Substitutions in a nanobody against an Lrp/AsnC ligand binding domain

The target is an Lrp/AsnC ligand binding domain-containing protein from Chloroflexota, possibly just one domain of it: MANKAYILVTTETALTQSVVKRLKEVHAVVDVHEVLGPYDIVVEIEAPTHEDLVAALRHDIRPIKGVTSTVTCTWL

The starting nanobody, numbered sequentially and not by an antibody scheme: QVQLVETGGGLVQPGGSLKLSCAASGSISSSLMLGWYRQAPGKQRELVATMFFDGMIFSEDSVKGRFTISRDNAKNTVYLQMNSLKPEDTAVYYCNAFILSHHLRDYWGQGTQVTVSS

Co-folded model of the target and the binder:
């Protein structure tokens, strides 16, 4: 069974839409929801291993221009 | 499938209080976010308060100190205690839940009208 994680993403104000678009291009990303509140985006990621999830977060998500912070939610 | 039903709205005088309830047809204990939103006529829906999976609460500045979000997992119910109500709080109030399962899914209630009138 693949590993799943939910990532709460904060973006620079003007860049939320471009971050959403870029997130949808990431292989590990299975769903992207723009939200209102202290976070701007909720991202569901899925990968074969925990190491692959960490790699996707570090190499594919966090470097996206406009991402200012991420919080990982894996309980569920 | 989870269905959300809001109750507790009504007409109240300025300075008054109301407690809104949002009954869920399924468990809310695995929610990423539970929230209350409101929409006044001719305005966009706006966040009122959100409770996150780790217990952190966010409230819109205009309601801080006056509105309190809470939940009772045993009753699958989310509450919004509204105190010191003002005419500008008049709106339809909606309950929202983002529930974590095999995929992320959000649910919305049908809304309950709150009218604050002198």
């Amino acid at each position: 069974m693949a590993n799943k994680a939910y990532i709460l993403v904060t973006t620079e104000t003007a860049l939320t839409q471009s971050v959403v678009k870029r997130l949808k291009e990431v292989h590990a990303v299975v769903d992207v929801h723009e939200v209102l509140g202290p976070y701007d985006i909720v991202v569901e990621i899925e990968a074969p291993t925990h190491e692959d999830l960490v790699a996707a977060l570090r190499h594919d998500i966090r470097p996206i221009k406009g991402v200012t912070s991420t919080v990982t939610c894996t309980w569920l | 499938q989870v269905q959300l039903v809001e109750t507790g709205g009504g007409l109240v005088q300025p300075g008054g209080s109301l407690k809104l309830s949002c009954a869920a047809s399924g468990s809310i204990s695995s929610s990423l976010m539970l929230g209350w939103y409101r929409q006044a006529p001719g305005k966009q829906r706006e966040l009122v308060a959100t409770m996150f999976f780790d217990g952190m609460i966010f409230s819109e500045d205009s309601v801080k100190g006056r509105f309190t979000i809470s939940r009772d997992n045993a009753k699958n119910t989310v509450y919004l205690q509204m105190n010191s109500l003002k005419p500008e709080d008049t709106a339809v109030y909606y309950c929202n839940a983002f529930i974590l399962s095999h995929h992320l899914r959000d649910y919305w209630g049908q809304g309950t009208q709150v009218t604050v009138s002198s």

Every structure and effect on binding here is a model's prediction, presumably a reasonable guess but never a measurement.

Problem: What does S30W/L32W, in CDR1, do to the starting design?

Solution: The predicted effect is negative. Binder L32 originally rests against target L8, V42 and C73, while S30 grazes target W75. With both tryptophans the model cannot place the nanobody reliably, perhaps because they are too bulky. The starting design remains the running best.

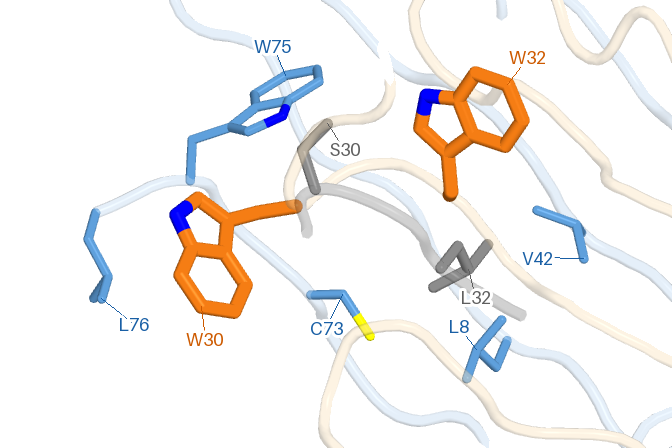
S30W/L32W near target L8, V42, C73 and W75, with old side chains gray, new ones orange and target residues blue. Only one of the repeated predictions is pictured each time, with dashes for its possible hydrogen bonds; some don't hold up in repeat predictions, and the text doesn't count them.

Problem: How does L32F/F53L, spanning CDR1 and CDR2, compare?

Solution: This design is less likely to bind, by the model, and its position is uncertain. Binder residue 32 grows, while 53 loses the ring that lay against target C73 and W75. Either could spoil the fit, and neither is kept.

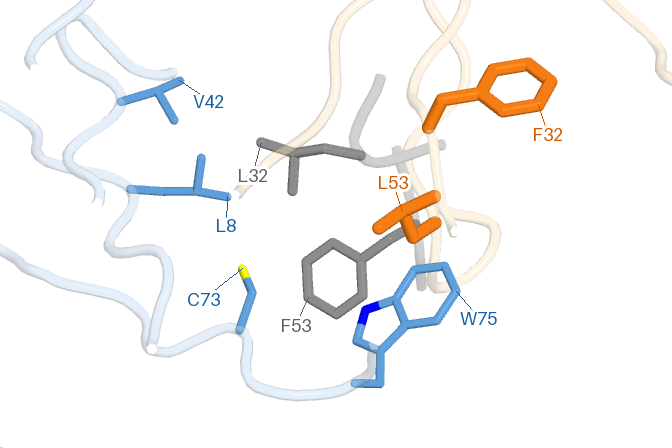
L32F/F53L overlaid on the earlier pose, near target L8, V42, C73 and W75.

Problem: What happens with L100I/S101G in CDR3?

Solution: The pair is predicted to improve binding and becomes the running best. Binder I100 keeps leucine's contact with target Y6 and also reaches W75, while G101 gives up serine's faint touch on Y6. Isoleucine may fit these aromatics better, or glycine may let the loop settle.

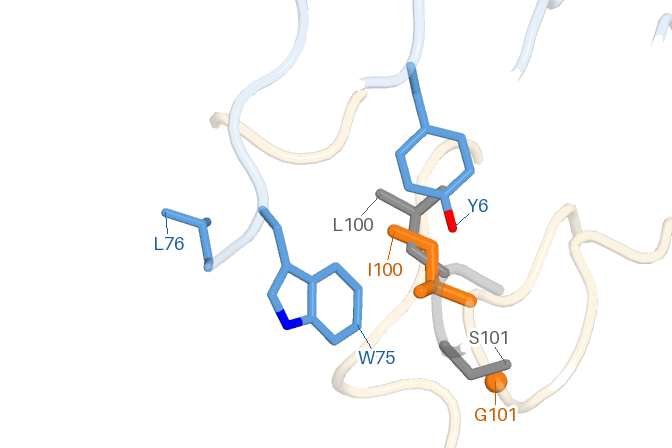
L100I/S101G beside target Y6 and W75.

Problem: What follows from adding F52I in CDR2 and D106E in CDR3?

Solution: The predicted effect is positive, and both carry forward. Binder F52 touched target L8, P38 and Y39; I52 retains only Y39. E106 loses aspartate's marginal contact with target H33, which binder L104 also leaves. However, binder Y37 gains a hydrogen bond to the target's G37 backbone, and binder L47 and T50 meet target P38. The smaller residue 52 may let this target loop sit closer.

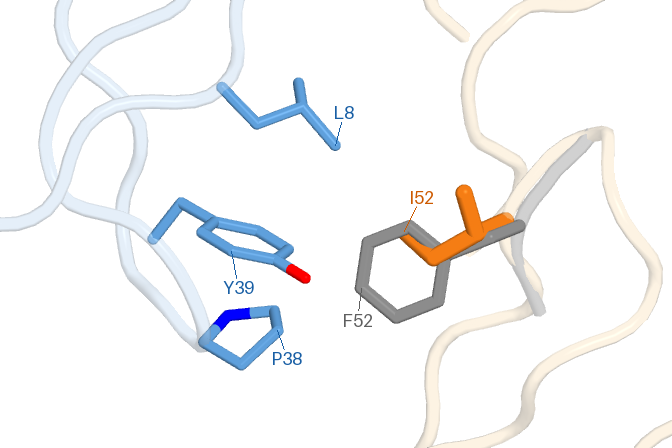
F52I beside target L8, P38 and Y39.

Problem: Does F58I/F98N, in CDR2 and CDR3, help or hurt?

Solution: It is predicted to impair binding and is dropped. Binder I58 adds target Y39 to its P38 contact, but small, polar N98 only brushes target V35, where phenylalanine covered H33 and V35. Hydrogen bonds to target G37 and K4 also disappear. The missing ring at 98 is a plausible cause.

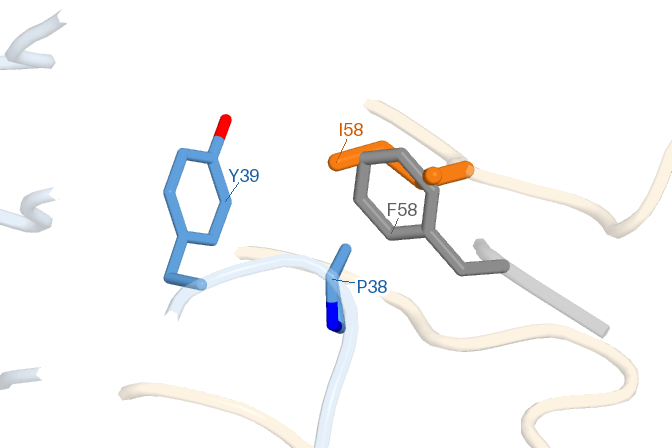
F58I beside target P38 and Y39.

Problem: What about H103V/L104H in CDR3?

Solution: The model finds binding less likely, so the running best stands. Binder V103 loses histidine's light touch on target E44. H104 hydrogen-bonds to target D31, H33 and E44 but abandons leucine's contacts with Y6 and V42, and binder H102 loses its bond to target K4. New polar bonds apparently need not repay lost hydrophobic contact.

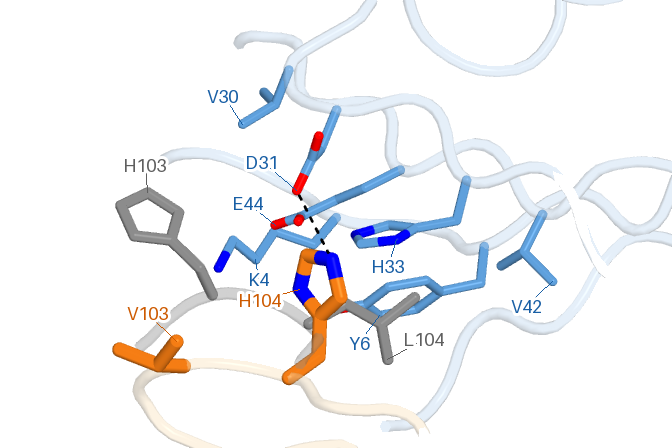
H103V/L104H among target Y6, D31, H33, V42 and E44.

Problem: How does D54N/F58L/H102E/H103R, across CDR2 and CDR3, fare?

Solution: It is more likely to bind, by the model, and becomes the running best. Binder R103 lies against target V30 and forms a salt bridge with E46, despite the like charge of nearby K4. Binder L58 touches target Y39 as well as P38, E102 preserves the backbone hydrogen bond to target K4, and residue 54 still makes no steady contact. Arginine's reach may help, but the credit cannot be divided.

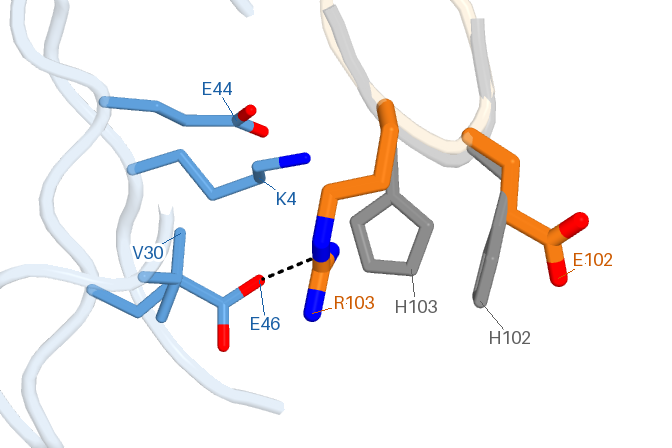
H102E/H103R near target K4, V30, E44 and E46.

Problem: What does L32V/L58G/I100T/R103W do across all three CDRs?

Solution: The predicted effect is strongly negative, and the design is discarded. Binder G58 leaves target P38 and Y39, and W103 loses arginine's hold on target V30 and E46. Binder V32 trades target C73 for W75, while T100 keeps its neighbours and adds a hydrogen bond to target Y6. The losses at 58 and 103 look the likelier causes.

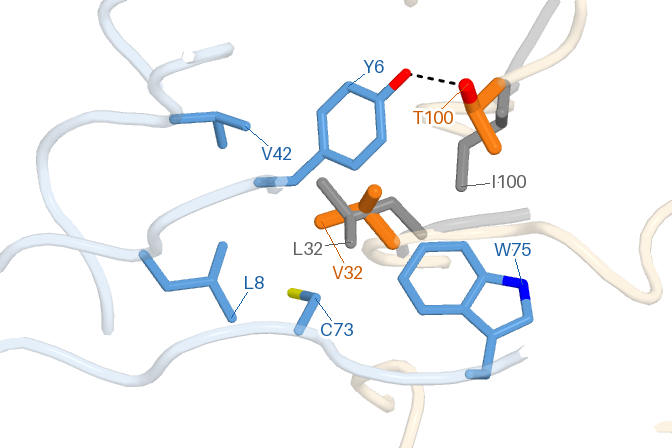
L32V/I100T near target Y6, L8, C73 and W75.

Problem: And L32N/R103L?

Solution: This pair is predicted to impair binding severely, with no trustworthy arrangement of the complex, and is set aside. Asparagine puts a polar amide where binder L32 met target Y6, L8 and C73, and leucine cannot form a salt bridge with target E46. Both could contribute.

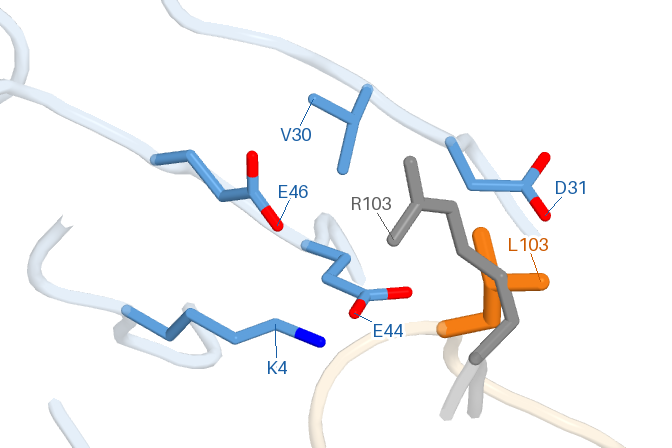
R103L overlaid on the earlier pose, near target K4, V30 and E46.

Problem: What comes of S31T/L32V in CDR1?

Solution: Predicted binding improves, making this the running best. Binder T31 skims target W75 as serine did. V32 keeps target Y6 and L8 but releases C73, and binder F53 gains target T72, perhaps using the freed room. The earlier setback involving L32V thus probably came from its companions.

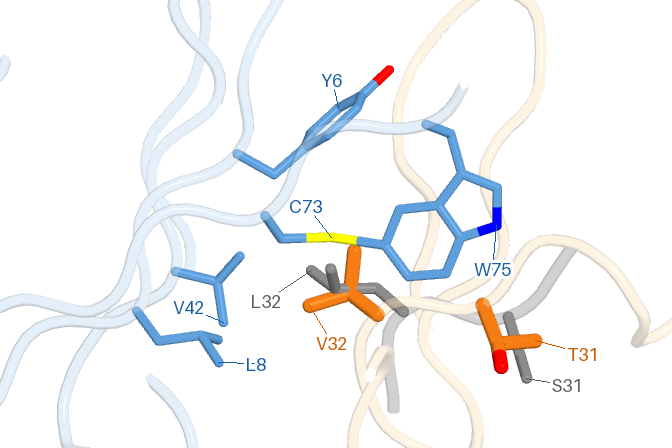
S31T/L32V near target Y6, L8, C73 and W75.

Problem: How does CDR3 respond to I100P/E102L?

Solution: The predicted effect is neutral, so the running best stays. Binder P100 keeps target Y6 but loses W75, which binder S30 picks up. L102 retains the hydrogen bond to target K4, and binder G101 adds another. These bonds use the binder's backbone, which may explain why glutamate is replaceable.

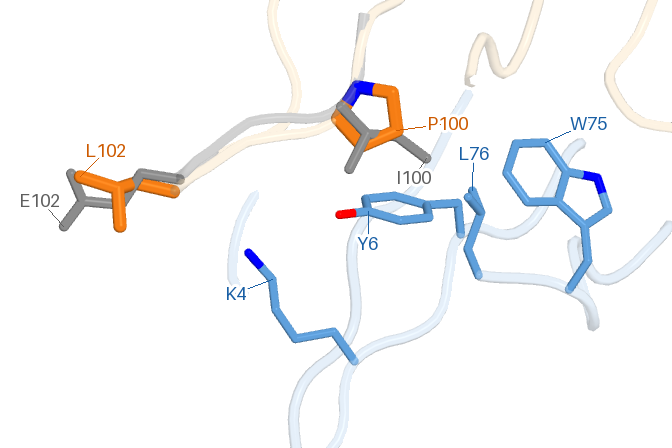
I100P/E102L near target K4, Y6 and W75.

Problem: What is the effect of V32H/E102G?

Solution: Binding is far less likely, by the model, which settles on no clear placement; neither substitution is kept. A polar ring at binder position 32 may fit poorly against target Y6 and L8, and glycine at 102 may loosen the backbone that bonded to target K4.

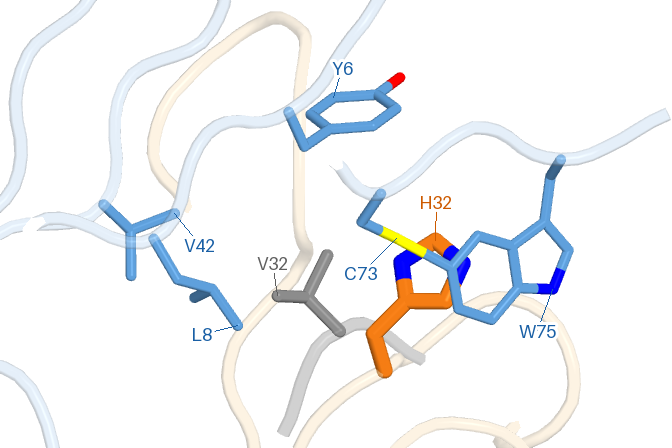
V32H overlaid on the earlier pose, near target Y6 and L8.

Problem: Where does F53L/F98Y/R103K/L104A lead?

Solution: The predicted effect is sharply negative, the binding mode is unresolved, and the running best holds. Binder F53 had spanned target L8, V71, T72, C73 and W75, and L104 had covered target Y6 and V42; both shrink. Binder residue 98 gains a hydroxyl near target H33 and V35, and 103 shortens beside target V30. No single culprit can be named.

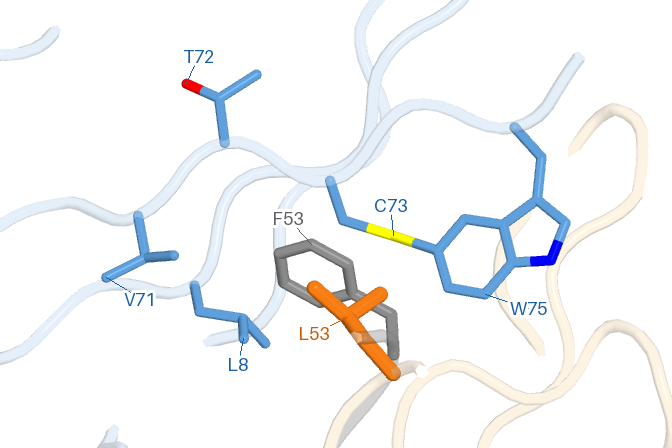
F53L overlaid on the earlier pose, near target L8, V71, T72, C73 and W75.

Problem: What does T50A/L58H do in CDR2?

Solution: It is predicted to improve binding and takes over as the running best. Binder A50 still touches target P38, and H58 still touches P38 and Y39, while binder M33 shifts from target L8 to P38. A snugger seat for the proline is possible, but such similar contacts do not really explain the gain.

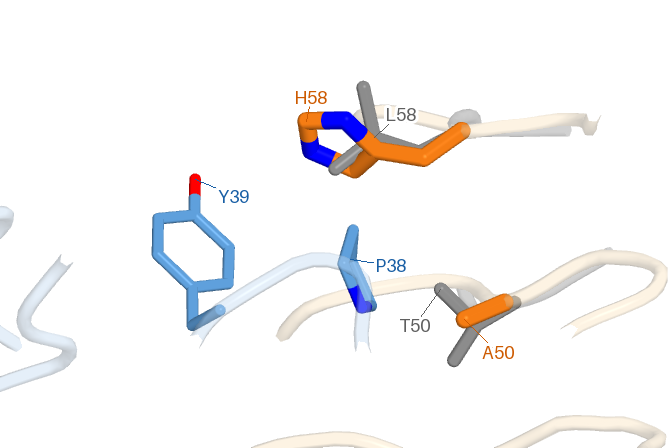
T50A/L58H beside target P38 and Y39.

Problem: How does I100F/L104R fare in CDR3?

Solution: The model rates binding much less likely and cannot dock the design convincingly, so it is dropped. Binder I100 and L104 both leaned on target Y6. A larger ring and a long, charged side chain may crowd that tyrosine.

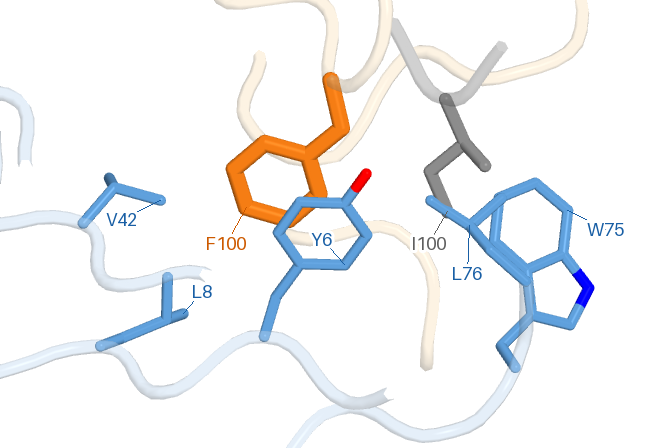
I100F near target Y6, L8, V42 and W75.

Problem: What happens with I52F/F98M?

Solution: The predicted effect is strongly negative, leaving the running best unchanged. Binder M98 keeps target H33 and V35 and adds V42. Binder residue 52 moves from target L8 to P38 and Y39, binder V32 and M33 lose target L8 and P38 respectively, and binder Y37's hydrogen bond switches from target G37 to L36. The restored ring may disturb the loop's seating, though methionine could share the blame.

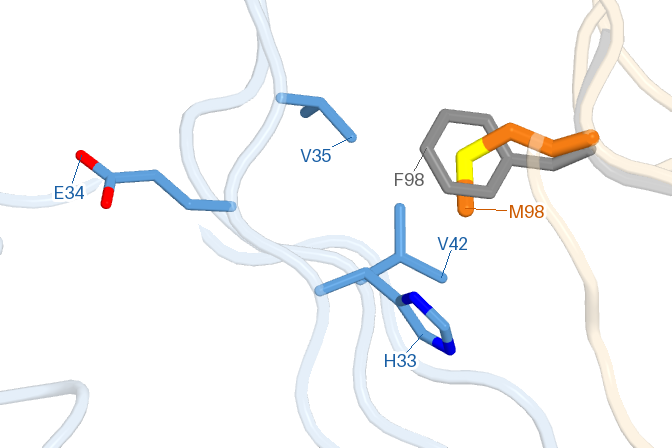
F98M beside target H33, V35 and V42.

Problem: What about I100Y/R103H?

Solution: These substitutions are predicted to impair binding and are not retained. Binder Y100 touches target W75 as well as Y6, but H103 loses target V30 and merely grazes K4 and E44. Losing arginine's reach may outweigh the added aromatic contact.

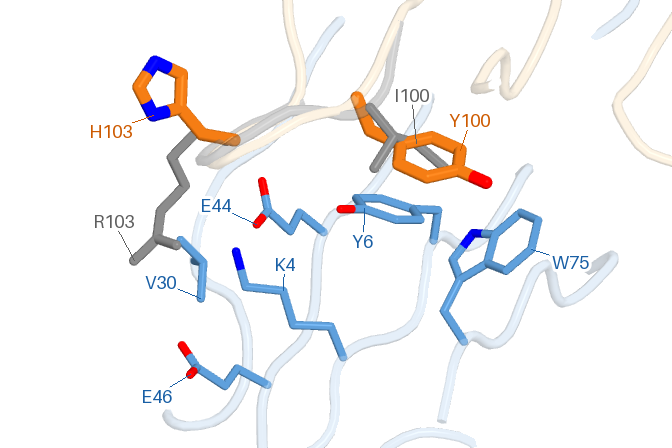
I100Y/R103H near target K4, Y6, V30, E44 and W75.

Problem: What does F53L/R103W do?

Solution: It is far less likely to bind, by the model, and is discarded. Binder L53 keeps target C73 but loses L8, V71 and T72. W103 makes no lasting contact, and binder L104 loses its backbone hydrogen bond to target E44. Both CDRs appear to lose their grip.

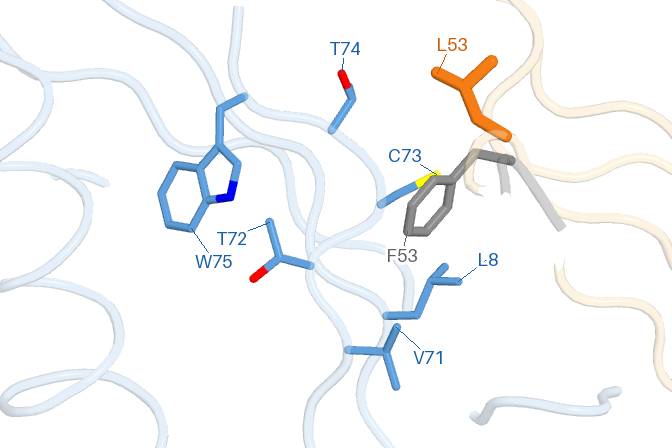
F53L near target L8, V71, T72 and C73.

Problem: How does A50I/F98K compare with the running best?

Solution: Predicted binding falls steeply, no dependable complex emerges, and the pair is rejected. Isoleucine at binder position 50 may crowd target P38, while lysine brings a charge to where binder F98 covered target H33 and V35.

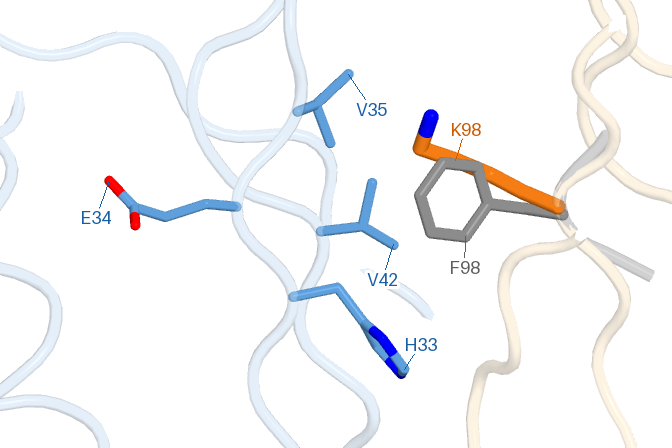
F98K overlaid on the earlier pose, near target H33 and V35.

The best design overall carries S31T/L32V/T50A/F52I/D54N/F58H/L100I/S101G/H102E/H103R/D106E. It has a confidently modelled interface and is predicted to bind far better than the start.

Its sequence: QVQLVETGGGLVQPGGSLKLSCAASGSISSTVMLGWYRQAPGKQRELVAAMIFNGMIHSEDSVKGRFTISRDNAKNTVYLQMNSLKPEDTAVYYCNAFIIGERLREYWGQGTQVTVSS

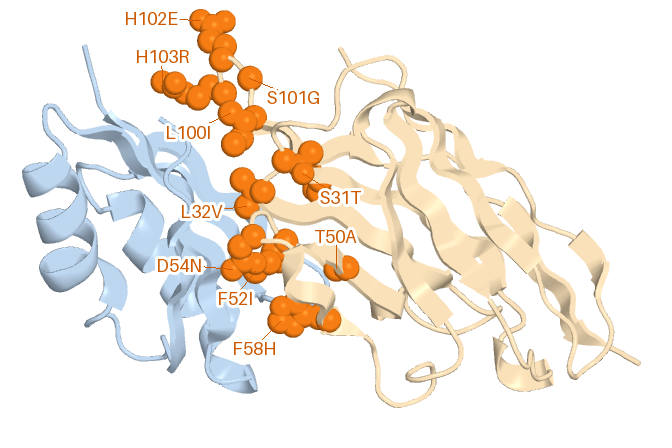
The final complex, with the target pale blue, the binder pale orange and substituted side chains as orange spheres.

What does this target want? Since substitutions always came in groups, preferences at single positions are inferences. Against the target's strands, the predictions favor compact hydrophobic residues: binder V32 and I52 at target L8, and V32, I100 and L104 at target Y6. They favor phenylalanine at binder 53, over target L8 and V71 to C73, and at 98, over target H33 and V35.

The target's loop from L36 to Y39 is cradled by binder M33, Y37, R45, L47, a small A50, H58 and W108, with Y37 hydrogen-bonding to the G37 backbone. CDR3 adds backbone bonds from 102 and 104 to target K4 and E44. Arginine is favored at binder 103, beside target V30, although its salt bridge does not persist in the final model.

The predictions argue against bulky or polar residues at binder 32, aromatic rings at 52 and 100, glycine at 58, and replacing F53, F98, R103 or L104.